Side-chain swaps in an antibody Fv against a LexA DNA-binding domain protein

The target is a LexA repressor DNA-binding domain-containing protein from Streptomyces.

Target sequence: MGRYREYLTERQEQILRHIRMAITGQGDAPTVAELAAAMGMQPSSLHYQLRELETKGAIVREPHRHRGIRLA

Starting Fv, with VH and VL each numbered sequentially: VH: EVQLVQSGAEVKKPGESLKISCKGSGYTFTKSIIGWVRQMPGKGLEWMGIIMIWLGVTRYSPSFQGQVTISADKSITTAYLQWSSLKASDTAMYYCARKKMLSSRIYWGQGTLVTVSS VL: DIVMTQTPLSSPVTLGQPASISCRSSQSLHLEGEATYLSWLQQRPGQPPRLLIYDASNRFSGVPDRFSGSGAGTDFTLKISRVEAEDVGVYYCMQTLELPVTFGGGTKVEIK

A model of the two together, with the target as the first chain:
Amino acid sequence: MGRYREYLTERQEQILRHIRMAITGQGDAPTVAELAAAMGMQPSSLHYQLRELETKGAIVREPHRHRGIRLA
Amino acid sequence: EVQLVQSGAEVKKPGESLKISCKGSGYTFTKSIIGWVRQMPGKGLEWMGIIMIWLGVTRYSPSFQGQVTISADKSITTAYLQWSSLKASDTAMYYCARKKMLSSRIYWGQGTLVTVSS
Amino acid sequence: DIVMTQTPLSSPVTLGQPASISCRSSQSLHLEGEATYLSWLQQRPGQPPRLLIYDASNRFSGVPDRFSGSGAGTDFTLKISRVEAEDVGVYYCMQTLELPVTFGGGTKVEIK
């Protein structure tokens, strides 16, 4: 199940890069609030993009964990 | 123990430049978000901006965008706030504050008093 | 920007009696699947701010249990169950959900 980057917008690619950098450098993905701050976005706008990324199979969000974004 | 130690008090004249520092210890600097907060005499707290160390990204309050520069030096675990040209209205106490990514725990520096007068 | 409104502005309290401070945000501080991005700070006279409560209700390390935070969404309360002399100072609520980070106007707690 691999809907990948050829279907991602430029903004979505940037979001994934930030998530990847945080996981690589820190061992965890950032919170939505932190990621929104890093992207210069409103949290509601980022929330929409994360839902899109999840639908496209680029990320997985843990249903019972606070701050549970993972790469797919 | 997380500690944030700020540089000492400054007395300056309008038009002079200034760079104040916030040196951290007791935590992994690269996992940090460092913020700067202004408190004018007798007033409340105003957020000026942050730097996300692991990304090298800075974000400023609209009120301070273009007025100050926030930066960091990872080799000495230090964040900076600087002005290219001080105004008398910059007279205030300046605090740095630090949180780790994913944490809601915030630690505060002791403050740096900046006085700008003719 | 999220506006943070604190009441009261001043809270003179008899030693040993409770104090209650209200903070309201112009929009919800809770994101679905995340914590509530509300903190309470204490600033004693002549001192820097220090964190008392994070995530609306969690006491920071070393904060006495007479301090408690509650609330959700847009309406939050800090309570001091029995005010002591060392509790004199200004208390701020702070939101970290979105930039710019914003603070309430402060509540001065003093002994009458």

Every structure and every effect on binding described here is computed rather than measured.

The first candidate is VL p.Leu97Phe, in CDR-L3, where the leucine rests against target Pro43. It scores about level with the starting design, which remains the parent, the best design so far and the base for the next swap. Phenylalanine keeps the proline contact, while VL Leu31 gains target His47 and VH Met52 loses target Glu34. There appears to be room for a ring but little reward for it.

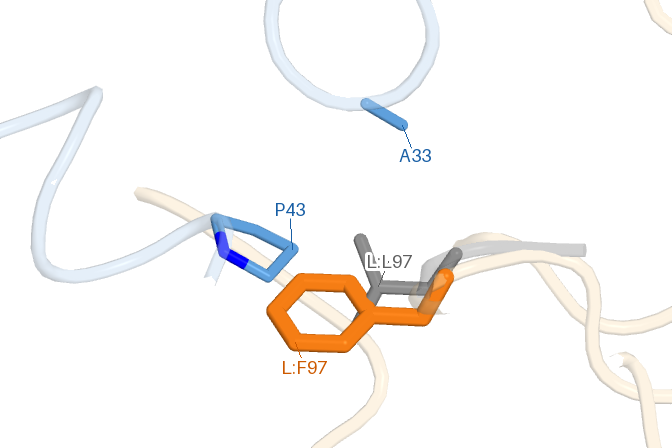
VL p.Leu97Phe, with the old side chain in gray, the new one in orange, and target Ala33 and Pro43 in blue. Dashes in these pictures mark polar contacts in a single prediction; only those that persist from model to model count as bonds in the text.

In CDR-L1, VL p.Leu31Ile changes a leucine that lies against target Val32 and Pro43. The candidate scores far below the parent and cannot be placed on the target with confidence. Isoleucine is similarly hydrophobic but branches closer to the backbone, so shape probably matters here as well as oiliness.

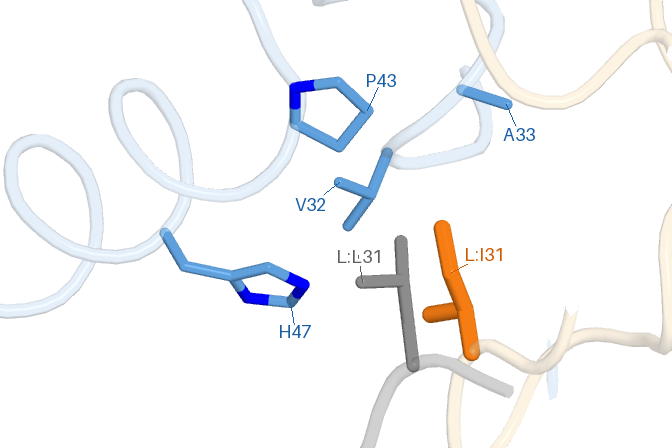
VL p.Leu31Ile beside target Val32, Ala33, Pro43 and His47.

Next comes VH p.Lys31Tyr + VL p.Glu34Val. The CDR-H1 lysine touches target Gln26, and the CDR-L1 glutamate both contacts target Val32 and hydrogen-bonds to its backbone. Together the swaps are expected to reduce affinity sharply, and no reliable binding arrangement emerges. Valine's side chain cannot supply that hydrogen bond, a plausible cause, but the tyrosine may also contribute.

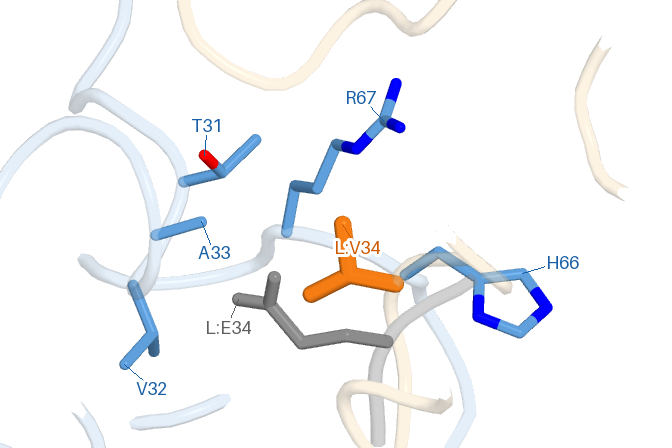
VL p.Glu34Val overlaid on the parent's pose, with target Thr31, Val32, Ala33, His66 and Arg67.

VH p.Met52Tyr replaces a CDR-H2 methionine that lies along a target helix, touching Glu34, Ala37 and Ala38. It scores far below the parent, and its placement is uncertain. A flexible methionine can mould itself to a helix surface, whereas a broad, rigid ring probably crowds it.

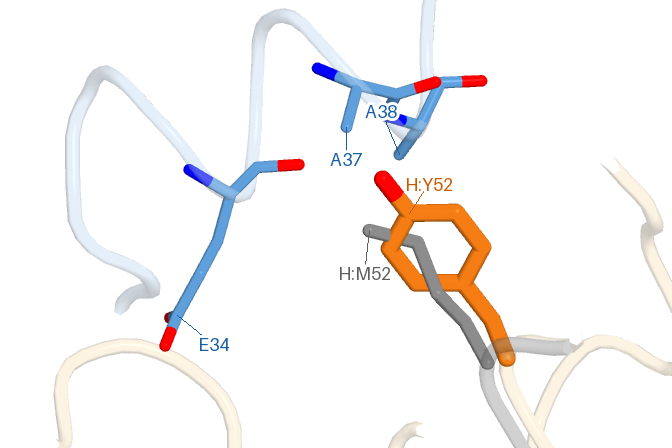
VH p.Met52Tyr overlaid on the parent's pose, near target Glu34, Ala37 and Ala38.

In VH p.Arg59Ser + VH p.Ser104Thr, the original CDR-H2 arginine hydrogen-bonds to the backbone of target Ala37 and Ala38 and touches Gly40, while the CDR-H3 serine has no consistent target contact. A large loss of affinity is predicted, with no dependable model of the complex. Arginine suits the exposed carbonyls near a helix end, and serine is probably too short to reach them, although this pair does not separate the two swaps.

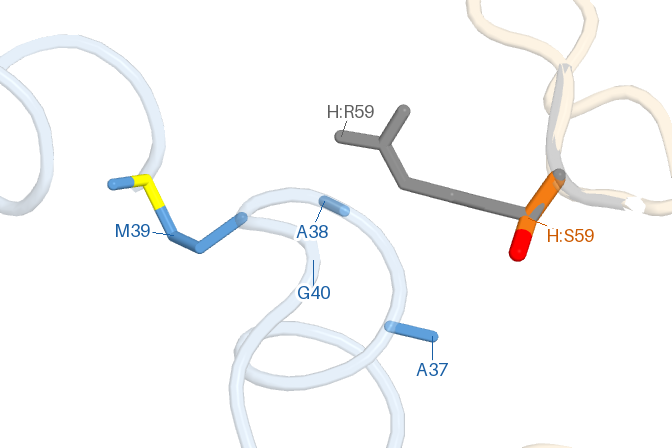
VH p.Arg59Ser overlaid on the parent's pose, with target Ala37, Ala38, Met39 and Gly40.

VL p.Leu97Tyr returns to the leucine beside target Pro43. Expected affinity is essentially unchanged, so the starting design is still the parent. Tyrosine also rests on the proline, and VH Met52 again loses target Glu34. The added hydroxyl seems to find no useful partner.

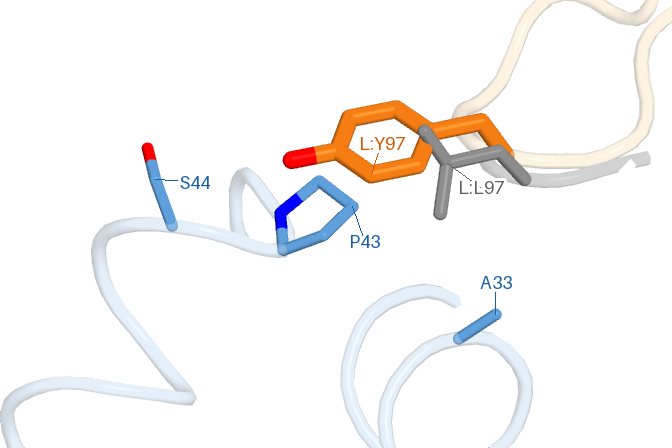
VL p.Leu97Tyr near target Ala33, Pro43 and Ser44.

VH p.Ile33Lys alters a CDR-H1 isoleucine that sits against target Glu34. This candidate scores far below the parent and yields no trustworthy pose. Lysine beside glutamate may look attractive, but VH Lys99 already forms a salt bridge with that residue. Another positive charge may repel VH Lys99 and be costly to strip of water.

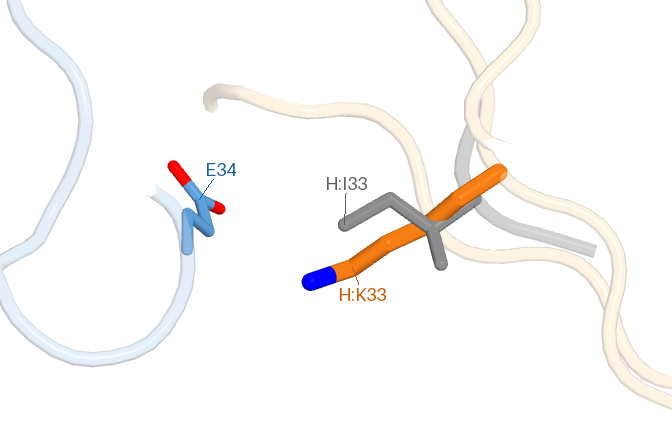
VH p.Ile33Lys next to target Glu34.

With VL p.Glu98Gln, an amide replaces a CDR-L3 acid that contacts target Pro43. The swap is expected to enhance affinity, and this candidate becomes the parent. Glutamine touches the same proline, so the contacts do not explain the gain. One possibility is that a neutral group is easier than a charged one to hold against a nonpolar ring.

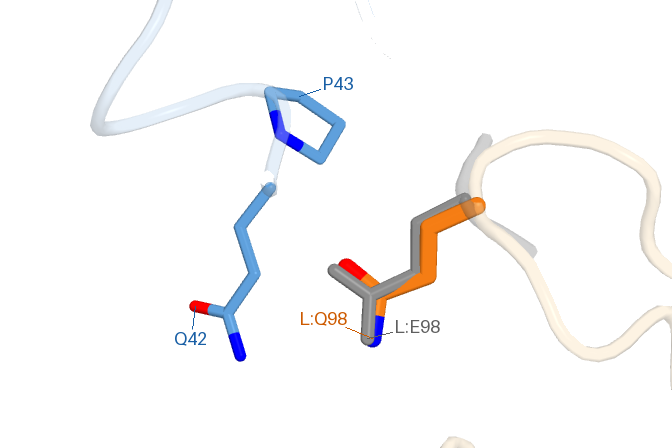
VL p.Glu98Gln with target Gln42 and Pro43.

VL p.Gly33Ile adds a side chain to a CDR-L1 glycine that only grazes target His66. It scores below the parent and is dropped. Isoleucine brushes target Glu62, Pro63, His64 and Arg65 without packing firmly, and VH Met101 loses target Ala22. The added bulk may shift the fit, or the loop may need glycine's backbone freedom.

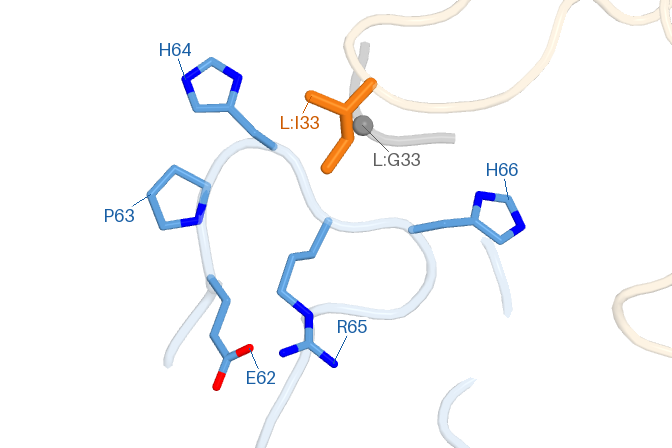
VL p.Gly33Ile alongside the target stretch from Glu62 to His66.

VL p.Leu97Phe is now tried with VL Gln98 next door, the leucine still lying against target Pro43. The candidate scores about the same as the parent and is not kept. The ring holds the proline contact, VL Glu32 gains a salt bridge with target Arg51, and the backbone of VH Leu102 loses its hydrogen bond to target Arg67. These changes may offset each other.

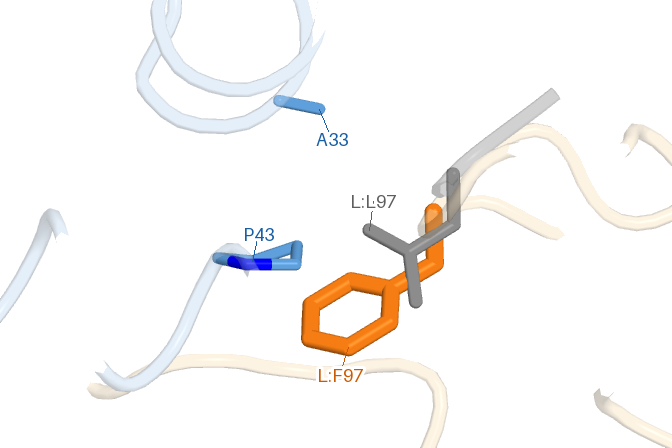
VL p.Leu97Phe with target Ala33 and Pro43.

VH p.Arg59Asp reverses the charge of the arginine that bonds to the backbone of target Ala37 and Ala38. Predicted affinity falls steeply, and the binding geometry becomes uncertain. Aspartate is short and cannot donate hydrogen bonds to carbonyls. Both this result and the earlier serine-containing pair fit a need for a long donor here.

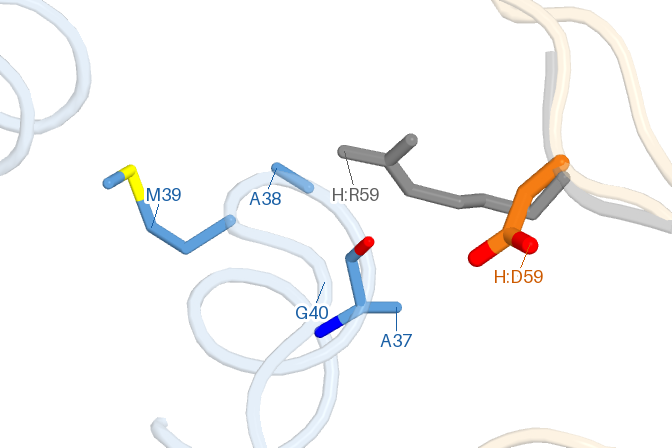
VH p.Arg59Asp overlaid on the parent's pose, beside target Ala37 through Gly40.

In CDR-H3, VH p.Leu102Arg replaces a leucine that touches target Asp28, Pro30, Thr31 and Arg67, and whose backbone hydrogen-bonds to target Glu34 and Arg67. The candidate scores above the parent and takes its place. Arginine lies along the target loop from Asp28 to Thr31, forms a salt bridge with Asp28, and hydrogen-bonds to the backbone of target Ala29, Arg65 and His66. The bond to target Glu34 remains, the Arg67 contacts go, and VH Met101 gains target Ala29. Arginine probably helps because its stem still packs while its tip satisfies exposed loop carbonyls.

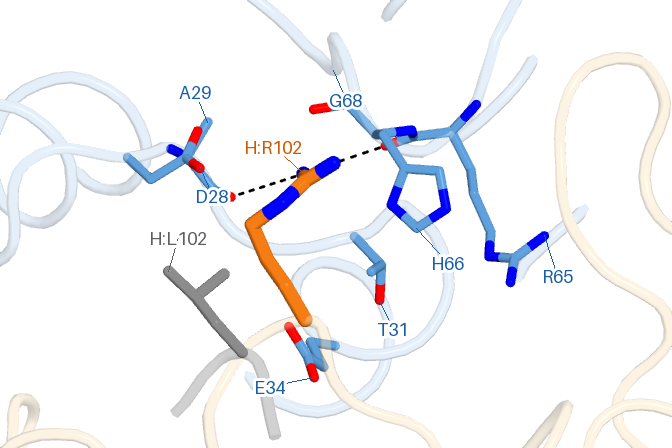
VH p.Leu102Arg among target Asp28, Ala29, Thr31, Glu34, Arg65 and His66.

VH p.Ile33Leu moves the branch point of the isoleucine that meets target Glu34. Expected affinity hardly changes, and the parent stays. Leucine only skims that glutamate, VH Met52 loses contact with it, and VH Trp54 gains target Pro30. Set beside the lysine result, this suggests that the position accepts some change of shape if the side chain stays nonpolar.

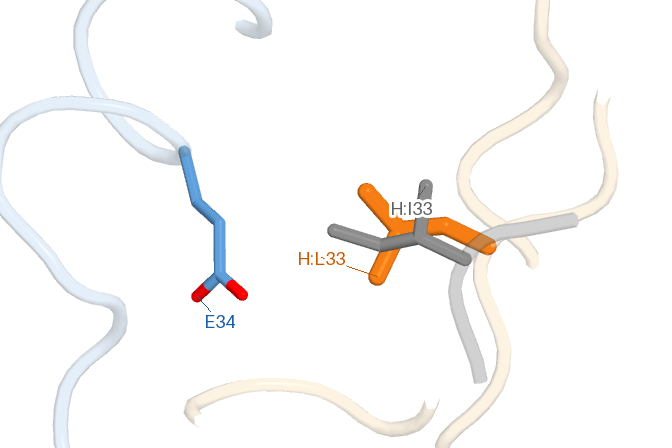
VH p.Ile33Leu next to target Glu34.

VH p.Trp54Leu + VL p.Leu97Val shrinks both a CDR-H2 tryptophan touching target Gln26 and the leucine on target Pro43. The pair is expected to enhance affinity, and both swaps pass into the new parent. VH Leu54 fits against target Gly25 and Gln26, while VL Val97 makes only glancing contact with target Ala33 and Pro43. VL Glu34 gains a hydrogen bond to the backbone of target Ala33. Meanwhile VH Met101 loses target Asp28 and Ala29, and VH Arg102 loses its salt bridge. Smaller side chains may let the Fv settle more comfortably, but neither swap can be credited alone.

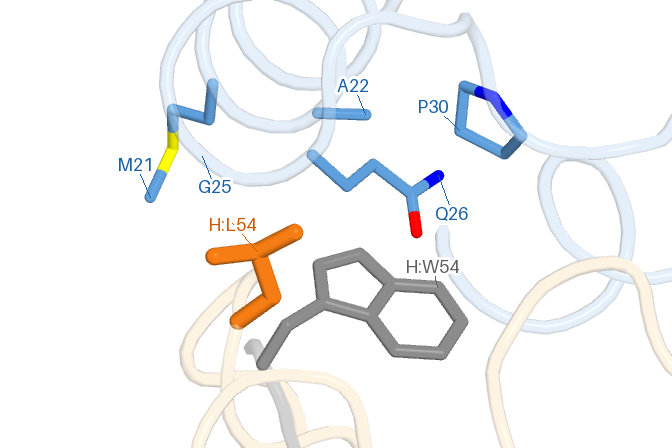
VH p.Trp54Leu with target Met21, Ala22, Gly25, Gln26 and Pro30.

VH p.Arg102Phe replaces an arginine that now touches target Asp28 and Thr31, hydrogen-bonds to the backbone of target Ala29, and bonds through its own backbone to target Glu34. It scores far below the parent and is set aside. Phenylalanine contacts target Gln26, Ala29, Pro30 and Arg67 and keeps the backbone bond to Glu34, but its ring cannot replace the hydrogen bond to Ala29. Since leucine also scores below arginine, this site appears to favor hydrogen-bond donation over nonpolar packing alone.

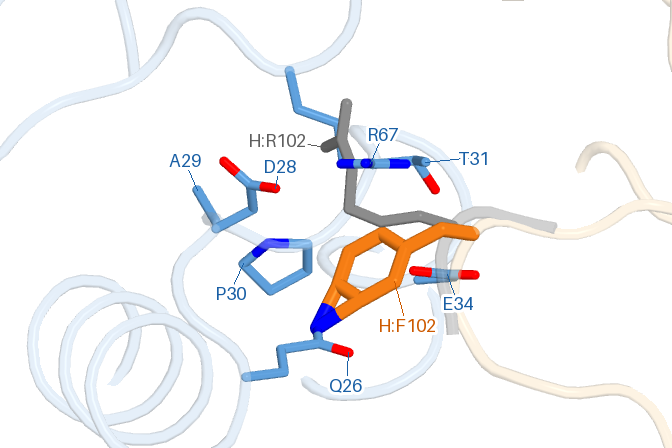
VH p.Arg102Phe among target Gln26, Asp28 through Thr31, Glu34 and Arg67.

The best design overall carries VH p.Trp54Leu + VH p.Leu102Arg + VL p.Leu97Val + VL p.Glu98Gln. It scores far above the starting design, and its interface is predicted with confidence.

Final sequence: VH: EVQLVQSGAEVKKPGESLKISCKGSGYTFTKSIIGWVRQMPGKGLEWMGIIMILLGVTRYSPSFQGQVTISADKSITTAYLQWSSLKASDTAMYYCARKKMRSSRIYWGQGTLVTVSS VL: DIVMTQTPLSSPVTLGQPASISCRSSQSLHLEGEATYLSWLQQRPGQPPRLLIYDASNRFSGVPDRFSGSGAGTDFTLKISRVEAEDVGVYYCMQTVQLPVTFGGGTKVEIK

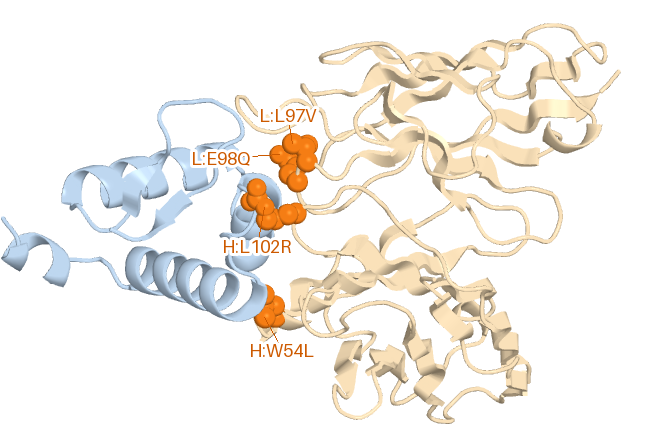
The whole final complex, with the target in pale blue, the binder in pale orange, and side chains that differ from the start as orange spheres.

Against this target, the predictions favor long hydrogen-bond donors that reach exposed backbone: VH Arg59 at target Ala37 and Ala38, and VH Arg102 at target Ala29. VL Glu34 also bonds to backbone, at target Val32 and Ala33, although its worth is tested only in a pair. Around target Glu34, the favored arrangement is a salt bridge from VH Lys99, itself never varied, flanked by an aliphatic residue at VH 33 and a flexible methionine at VH 52.

Near target Pro43, the predictions prefer leucine at VL 31 and neutral glutamine over glutamate at VL 98. VL 97 tolerates several sizes and gains nothing evident from a ring, while valine there is favored together with leucine at VH 54. The changes they advise avoiding are isoleucine at VL 31 or in place of VL Gly33, lysine at VH 33, a bulky ring at VH 52, a short acidic residue at VH 59, and a purely nonpolar side chain at VH 102.